Mutations in a minibinder designed against a VapC family toxin

The target was a type II toxin-antitoxin system VapC family toxin from unclassified Nitrososphaerota, possibly a single domain of it.

Target sequence: MGQSIALDTCVVIAMLERPGLARSLRSSLRGKRAGVVLPDTVLSEVRRVRGHGARTVLARVERLLGRRVSVAVTGAAHRRHAGEIRSRYAVCHAGDNLIVAVCSSLDLVLVTFDRMLLQACSFVGIAALHPAEMGGL

Starting binder sequence: MIRIIQGDPVETKKGKEYVVIVELDGIGFRMTGKSDDLLSKEDDKEFEELIKKMQEINEKYPDDPEEAKKEVEKVLKKYGAEIDEFEVRQ

Backbone model:
């Protein structure tokens, strides 16, 4: 069975703006029991960058993927873990480290376009994929 | 860790009933209520406030799951919804 996934901010924004990408991601998940998770920091970033509210984003992503999406809530434990990641692999910015910490705690595959973040995940042992590689789920 | 899942409204004879699930460390709290009693549907602010309240719990009790559970239940009761506690599998 497929491992559950988390969507990075860049992927969420791209899904909302590019119907072809959204259909491709939905197709890649077809027949799999993989859950889909949005870290709360992703929702905050989408609001900051595009002005979309968290409930609106959640509903749109659920509609585009045809499945339920959960919100993972961060806190002090995730910030502690993100700090540990930052000290070991300094190429990621602070927001990325929180997303990686969530993926580690929930055993999620991170889906992102960000090649530096993919490299960072490989270094720290977190599974991550570019959207074009989701056939490998 | 706290996760929030917003379910689809359920149609009943008396109107739509909304479902929100908050999961904490294998325990789920299911809220069911009328649209007016459970998270405004015109405004993302109530949903974002719920997220903020859950963040505050995770901030205050990162290593105390029993106290976190009490606080989650307390927050959810303020929305005036019926709350069912259940064990989460998988």
């Amino acid at each position: 069975m497929g491992q559950s996934i988390a969507l990075d901010t860049c992927v969420v924004i791209a899904m909302l703006e590019r119907p072809g990408l959204a259909r491709s991601l939905r197709s890649s998940l077809r027949g799999k029991r993989a859950g889909v998770v949005l870290p709360d920091t992703v929702l905050s970033e989408v609001r900051r960058v595009r002005g979309h509210g968290a409930r609106t984003v959640l509903a749109r992503v659920e509609r585009l993927l045809g499945r339920r999406v959960s919100v993972a809530v961060t806190g002090a434990a995730h910030r502690r873990h993100a700090g540990e990641i930052r000290s070991r692999y300094a190429v990621c910015h602070a927001g990325d480290n929180l997303i990686v910490a969530v993926c580690s705690s929930l055993d999620l595959v991170l889906v992102t376009f960000d090649r530096m973040l993919l490299q960072a995940c490989s270094f720290v042992g977190i599974a991550a994929l570019h959207p074009a590689e989701m056939g490998g789920l | 860790m706290i996760r929030i899942i917003q379910g689809d409204p359920v149609e009943t004879k008396k109107g739509k009933e909304y479902v929100v699930i908050v999961e904490l460390d294998g325990i789920g709290f299911r809220m069911t209520g009328k649209s007016d009693d459970l998270l405004s549907k015109e405004d993302d602010k109530e949903f974002e406030e719920l997220i903020k309240k859950m963040q505050e719990i995770n901030e205050k009790y990162p290593d105390d799951p029993e106290e976190a559970k009490k606080e989650v239940e307390k927050v959810l009761k303020k929305y005036g919804a019926e709350i069912d506690e259940f064990e989460v599998r998988q």

All structures and binding outcomes described here were computed predictions, not measurements.

The first design combined Y18H, F47L and P62N. The binder's Phe47, in its first helix, had packed against target Ala54, Arg55, Leu58 and Val71, while loop residues Tyr18 and Pro62 had grazed target Arg55 and rested on target Ala76, respectively. The predicted effect was negative. Leu47 reached only Ala54 and Arg55, His18 made no steady contact, and Asn62 touched the target only lightly. The smaller leucine probably underfilled a hydrophobic patch, although the loop mutations may have contributed.

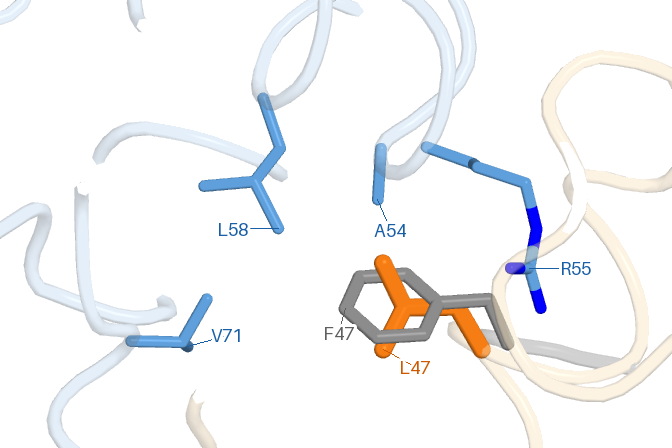
F47L beside target Ala54, Arg55, Leu58 and Val71, with the old side chain in gray, the new one in orange and target residues in blue. These views use one predicted model apiece and draw its polar contacts as dashes; some don't hold up in repeat predictions, and the text doesn't count them.

The next design, again built on the starting sequence, carried I4L, K41Y and M54L. Ile4, in the binder's first strand, had formed a backbone hydrogen bond with target Val71 and packed on target Val73. In the first helix, Lys41 had lain against target Arg55 and Met54 against Val73. These mutations were predicted to weaken binding. Leu4 kept the backbone bond but lost Val73, Tyr41 only brushed Arg55, and Leu54 retained its predecessor's contact. Looser packing was a plausible cause, though no single mutation could be blamed.

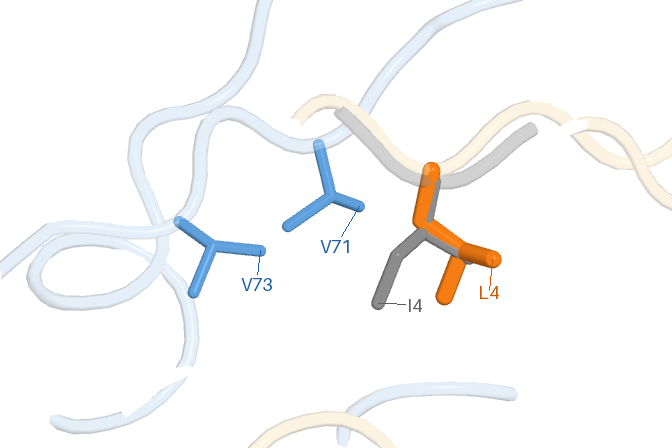
I4L with target Val71 and Val73.

Q55K replaced a glutamine in the binder's first helix that had hydrogen-bonded to target Asp40 and packed against it and Val73. Expected affinity was essentially unchanged, and the starting design remained the running best. Lys55 preserved the packing, formed a salt bridge with Asp40 and hydrogen-bonded to target Thr74. The cost of stripping water from charged groups may have offset these gains.

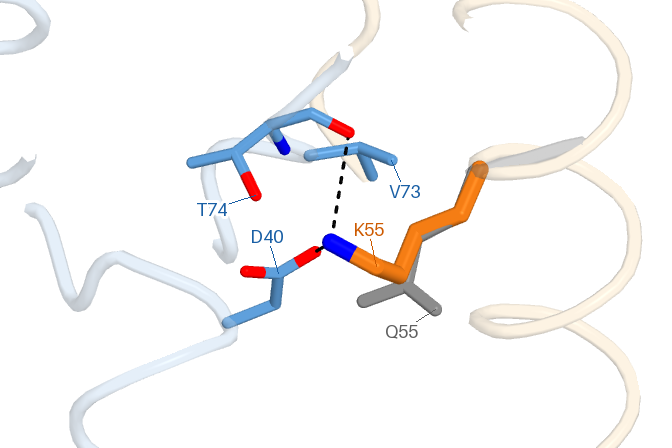
Q55K with target Asp40, Val73 and Thr74.

D8Y changed a binder loop aspartate that had sat near the like-charged target Glu62. The mutation was expected to reduce affinity greatly. Tyr8 packed on target Arg68, but the binder's Ile5, Glu48 and Glu59 lost contacts with target Ser70, Arg47 and Ala76, respectively. Any relief of charge repulsion was apparently outweighed, perhaps because the ring shifted the binder's seating.

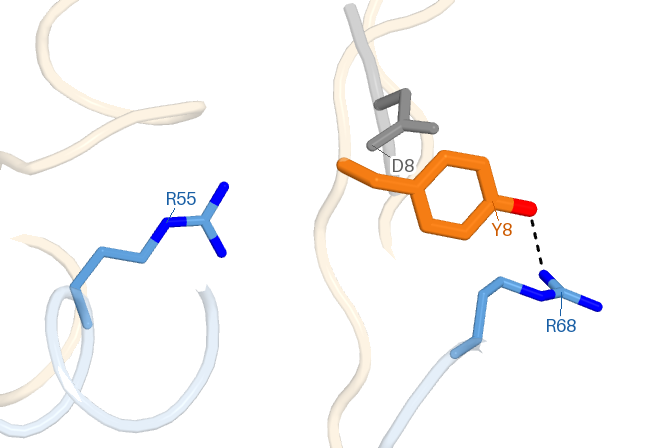
D8Y with target Arg55 and Arg68.

D8W placed tryptophan at the same binder position near target Glu62. Binding was predicted to weaken, though less than with tyrosine. Trp8 also rested on target Arg68, and the same Glu48 and Glu59 contacts disappeared. Both aromatics may have been too bulky here, and neither could form the salt bridge with Arg68 that Asp8 made in several other designs.

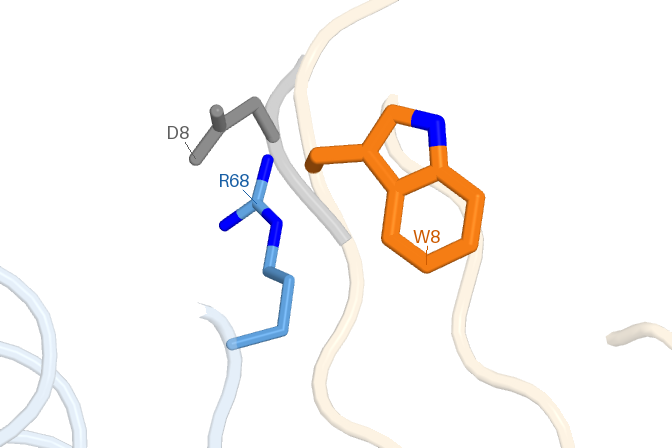
D8W with target Arg68.

I2Q, D44F and E48K were introduced together. The binder's Ile2, just before its first strand, had packed on target Val73 and paired with its backbone. In the first helix, Asp44 had hydrogen-bonded to the backbone of target Arg55 and Thr56 and to the Thr56 side chain, while Glu48 had formed a salt bridge with target Arg47 and bonded to the Ala54 backbone. The predicted effect was strongly negative, and the binder could not be placed reliably. Asp44 and Glu48 probably capped the start of a target helix, where exposed backbone NH groups favor acidic partners. Phenylalanine could not do this, and lysine would have faced a like charge in Arg47.

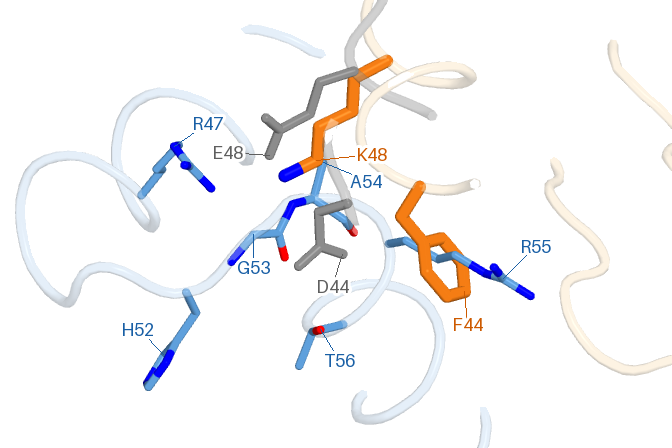
D44F and E48K, laid onto the earlier design's pose, with target Arg47, His52, Gly53, Ala54, Arg55 and Thr56.

Another design altered the binder's first helix with D44Q, F47I and Q55H. Asp44 had bonded to target Arg55 and Thr56, Phe47 had covered the patch around target Leu58, and Gln55 had bonded to target Asp40. A large loss of affinity was expected. No dependable binding arrangement emerged, so new contacts could not be assessed. Loss of the capping charge and of the aromatic ring were both plausible causes.

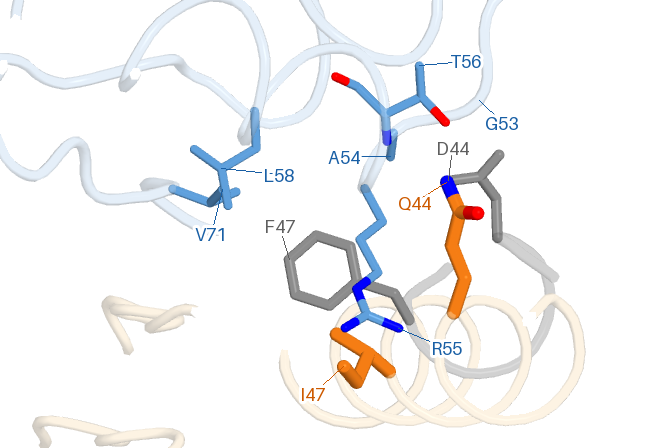
D44Q and F47I, overlaid on the earlier design's pose, with target Gly53, Ala54, Arg55, Thr56, Leu58 and Val71.

E59Q neutralized a glutamate late in the binder's first helix that had formed a salt bridge with target Arg79, packed on target Ala76 and bonded to its backbone. The predicted effect was neutral, and the mutation was not kept. Gln59 retained the Ala76 contacts and hydrogen-bonded to Arg79, suggesting that a polar acceptor sufficed here without a charge.

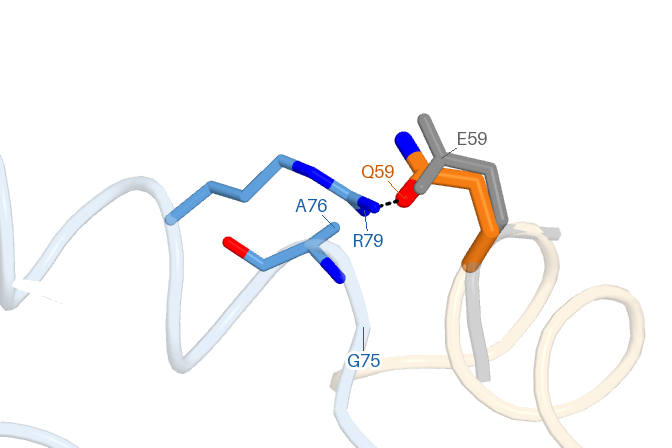
E59Q with target Gly75, Ala76 and Arg79.

I51T changed a residue in the middle of the same binder helix that had lightly touched target Asp40, Leu43, Ala54, Val71 and Val73. This was predicted to weaken binding severely. Thr51 grazed only Asp40 and Val73, and the binder's Glu59 lost its bond to target Ala76. Despite its light contacts, isoleucine had probably filled a largely nonpolar space for which threonine was too small and polar.

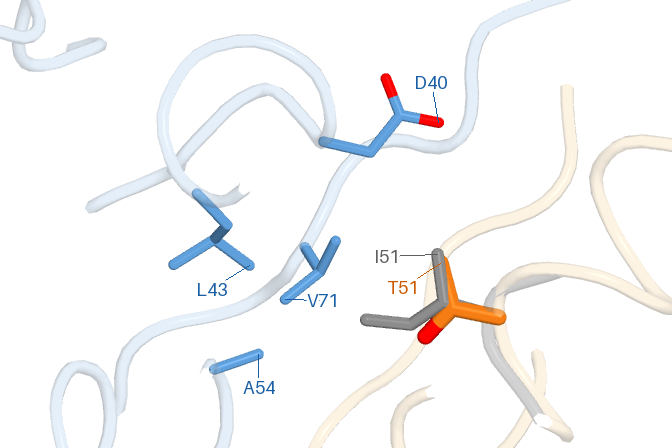
I51T with target Asp40, Leu43, Ala54 and Val71.

The following design contained I4F, D44A and N58D. The binder's Ile4 had paired with target Val71 and packed on Val73, Asp44 had bonded to target Arg55 and Thr56, and Asn58, in the first helix, had bonded to the Val73 backbone. Expected affinity fell sharply, and the modelled complex was too uncertain to interpret. Alanine could not cap the target helix, but crowding by Phe4 or loss of the Asn58 hydrogen-bond donor could also have been responsible.

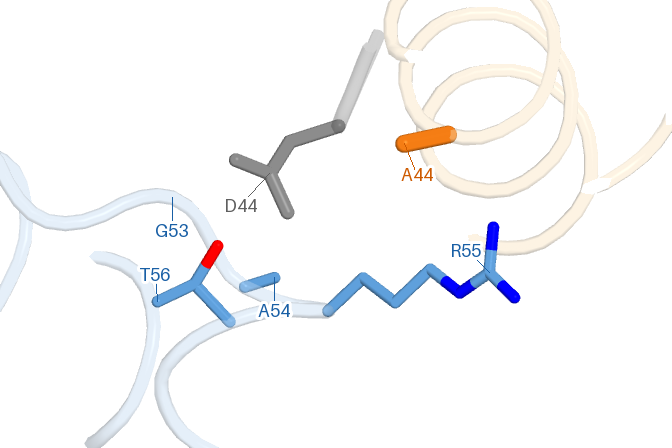
D44A, superimposed on the earlier design's pose, with target Gly53, Ala54, Arg55 and Thr56.

E48D, E59Q and P62I were then combined. The binder's Glu48 had engaged target Arg47 and Ala54, Glu59 had engaged target Ala76 and Arg79, and Pro62 had rested on Ala76. Together they had a negative predicted effect. Asp48 kept the salt bridge but lost its packing and the bond to Ala54, Gln59 kept only its packing on Ala76, and Ile62 lay against target Ala77. Since E59Q alone had been neutral, the shorter reach of Asp48 was a likely cause, with P62I not excluded.

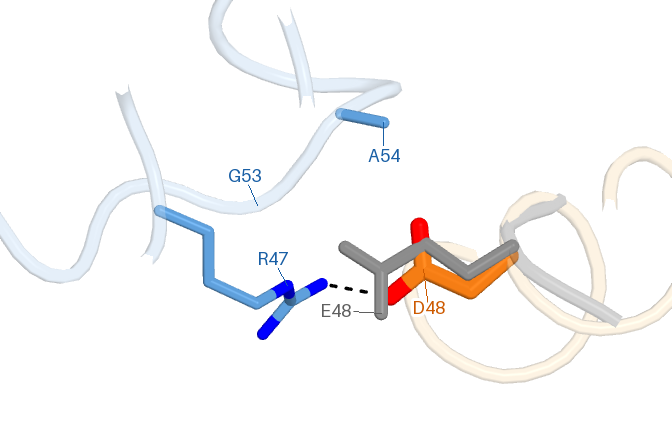
E48D with target Arg47, Gly53 and Ala54.

Q6Y replaced a glutamine in the binder's first strand that had made only glancing contact with target Arg55, Leu58, Glu62 and Arg68. The mutation was predicted to strengthen binding, and this design became the running best. Tyr6 packed against Arg55 and Leu58 and made a backbone hydrogen bond to Arg68. Its ring probably buried nonpolar surface that glutamine had covered poorly.

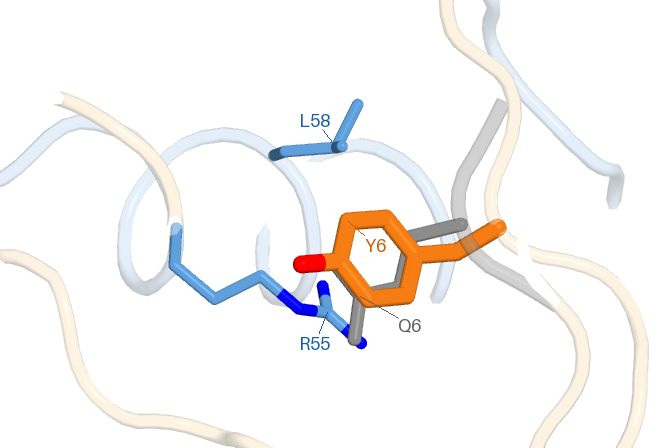
Q6Y with target Arg55 and Leu58.

R3W was added to the Tyr6 design. Arg3, in the same binder strand, had hydrogen-bonded to target Ser70 and packed against it and Ala72. The predicted effect was markedly negative. Trp3 packed on target Val37, Ala72 and Leu106 but gave up Ser70. The new hydrophobic contacts may not have repaid the lost hydrogen bond, although the contacts did not explain so large a decline.

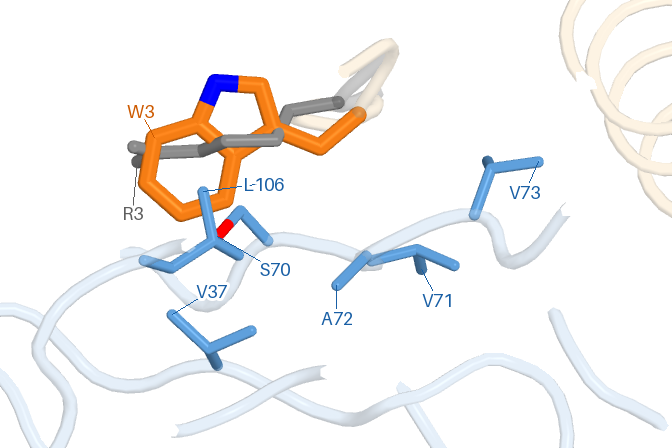
R3W with target Val37, Ser70, Val71, Ala72, Val73 and Leu106.

D44E, also made on the Tyr6 design, lengthened the binder aspartate that had packed on target Gly53 and bonded to Arg55 and Thr56. It was expected to reduce affinity. Glu44 kept those interactions, packed more widely and added a bond to the target Ala54 backbone, while the binder's Glu48 lost its packing on Ala54. The extra contacts brought no predicted benefit, perhaps because the longer, more flexible side chain fitted the helix start less precisely.

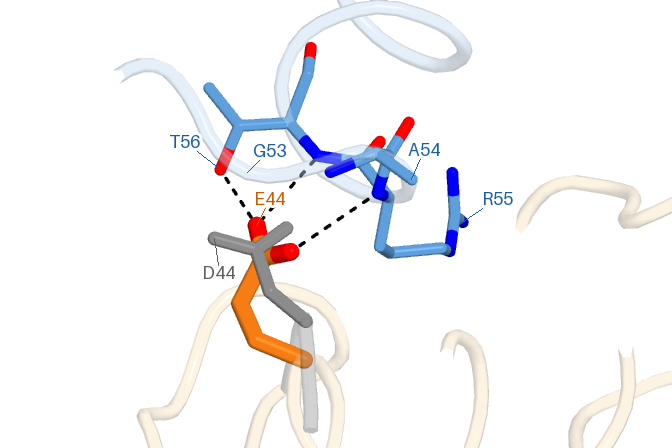
D44E with target Gly53, Ala54, Arg55 and Thr56.

A further design introduced Y6L, E59D and A81H. The binder's Tyr6 had packed on target Arg55 and Leu58, Glu59 had engaged target Ala76 and Arg79, and Ala81, in the fourth strand, had made no steady contact. The combination was expected to enhance affinity and became the running best. Leu6 reproduced the tyrosine's contacts, Asp59 kept the backbone bond and salt bridge, and His81 stayed clear of the target. The binder's Pro62 and Asp63 lost their target contacts, which thus appeared dispensable. The contacts did not explain the gain, but they suggested that position 6 needed nonpolar packing more than an aromatic ring.

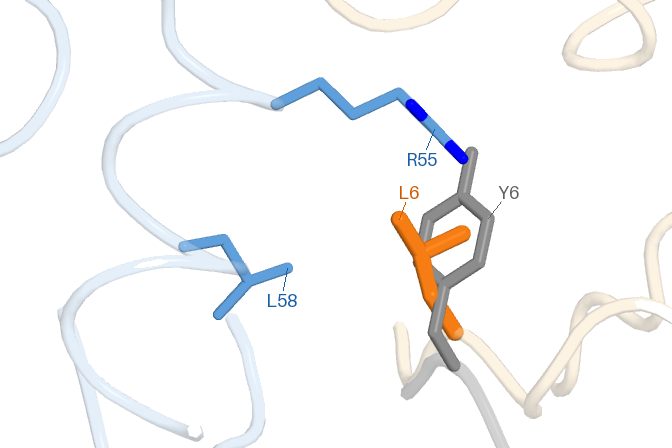
Y6L with target Arg55 and Leu58.

R3W, D43A and E73K were applied to that design. Here the binder's Arg3 had only skimmed target Val37, Ser70, Val71, Ala72 and Leu106, while Asp43 in the first helix and Glu73 in the second had lacked steady contacts. The predicted effect was positive, and all three were carried into the running best. Trp3 packed against each residue that arginine had skimmed, Ala43 packed on target Arg55, and Lys73 remained off the interface. Tryptophan may have been better tolerated because Arg3 no longer had a Ser70 hydrogen bond to lose. Given its earlier result, however, the gain could equally have come from the accompanying mutations.

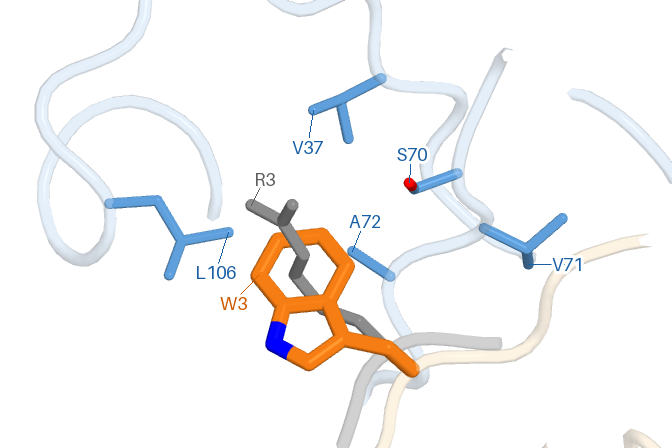
R3W with target Val37, Ser70, Val71, Ala72 and Leu106.

I4V, D44S and F47W were next made together. The binder's Ile4 had contacted target Val71 and Val73, Asp44 had bonded to target Arg55 and Thr56, and Phe47 had packed on target Ala54, Arg55 and Leu58. Binding was predicted to weaken drastically, with no trustworthy placement of the binder. Serine lacked the capping charge, valine offered less packing and tryptophan may have been too large, but these effects could not be separated.

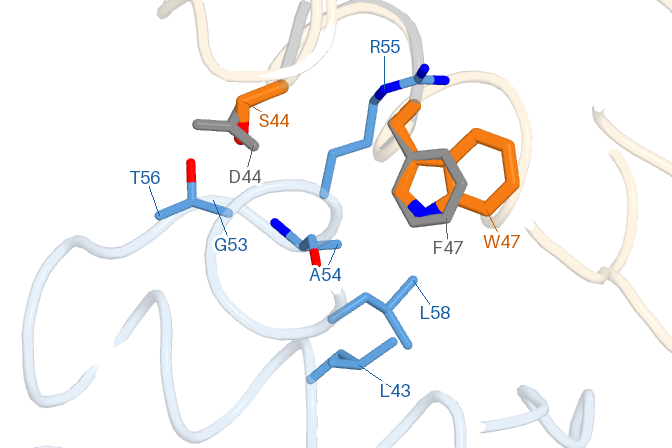
F47W and D44S with target Leu43, Gly53, Ala54, Arg55, Thr56 and Leu58.

F47A removed the binder ring that had lain against target Ala54, Arg55 and Leu58. This single mutation was expected to reduce affinity profoundly, and no credible complex was obtained. Alanine presumably left a cavity, pointing to Phe47 as a central hydrophobic anchor.

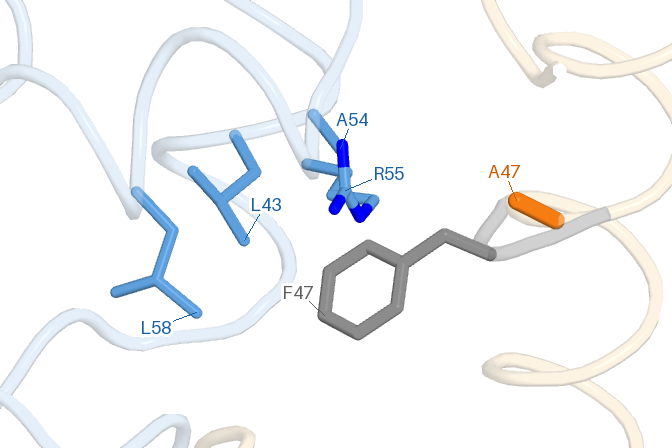
F47A, laid onto the earlier design's pose, with target Leu43, Ala54, Arg55 and Leu58.

The best design overall carried R3W, Q6L, D43A, E59D, E73K and A81H. It had a confidently modelled interface and was predicted to bind far more strongly than the starting design.

Final binder sequence: MIWIILGDPVETKKGKEYVVIVELDGIGFRMTGKSDDLLSKEADKEFEELIKKMQEINDKYPDDPEEAKKEVKKVLKKYGHEIDEFEVRQ

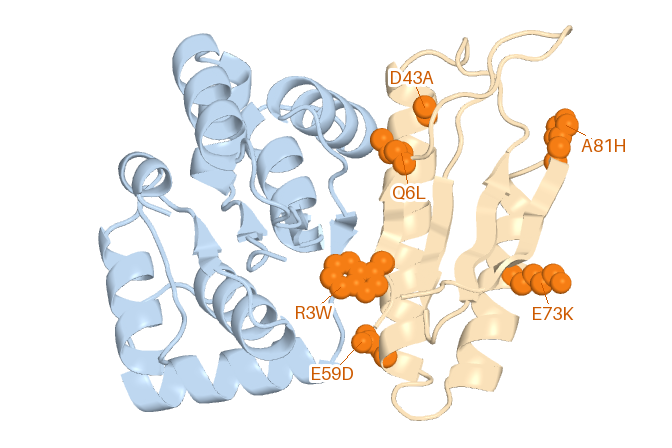
The final complex, with the target in pale blue, the binder in pale orange and the side chains that differ from the start as orange spheres.

Overall, the predictions favored a binder that paired Ile2 and Ile4 with the target backbone at Val73 and Val71 and laid a helix alongside. The nonpolar surface around target Ala54, Leu58, Val71 and Val73 was best served by Phe47, Ile51 and a leucine or tyrosine at binder position 6. The helix start at target Ala54 to Thr56 favored Asp44 and the longer Glu48, which also paired with target Arg47. Binder position 55 accepted glutamine or lysine opposite target Asp40, and position 59 accepted an acid or amide opposite target Arg79. Tryptophan at position 3 suited the patch at target Val37 and Leu106 only in the later combination. The predictions argued against aromatics at position 8, a small polar residue at 51, and replacing Asp44 or Phe47, since every design that changed either fared worse.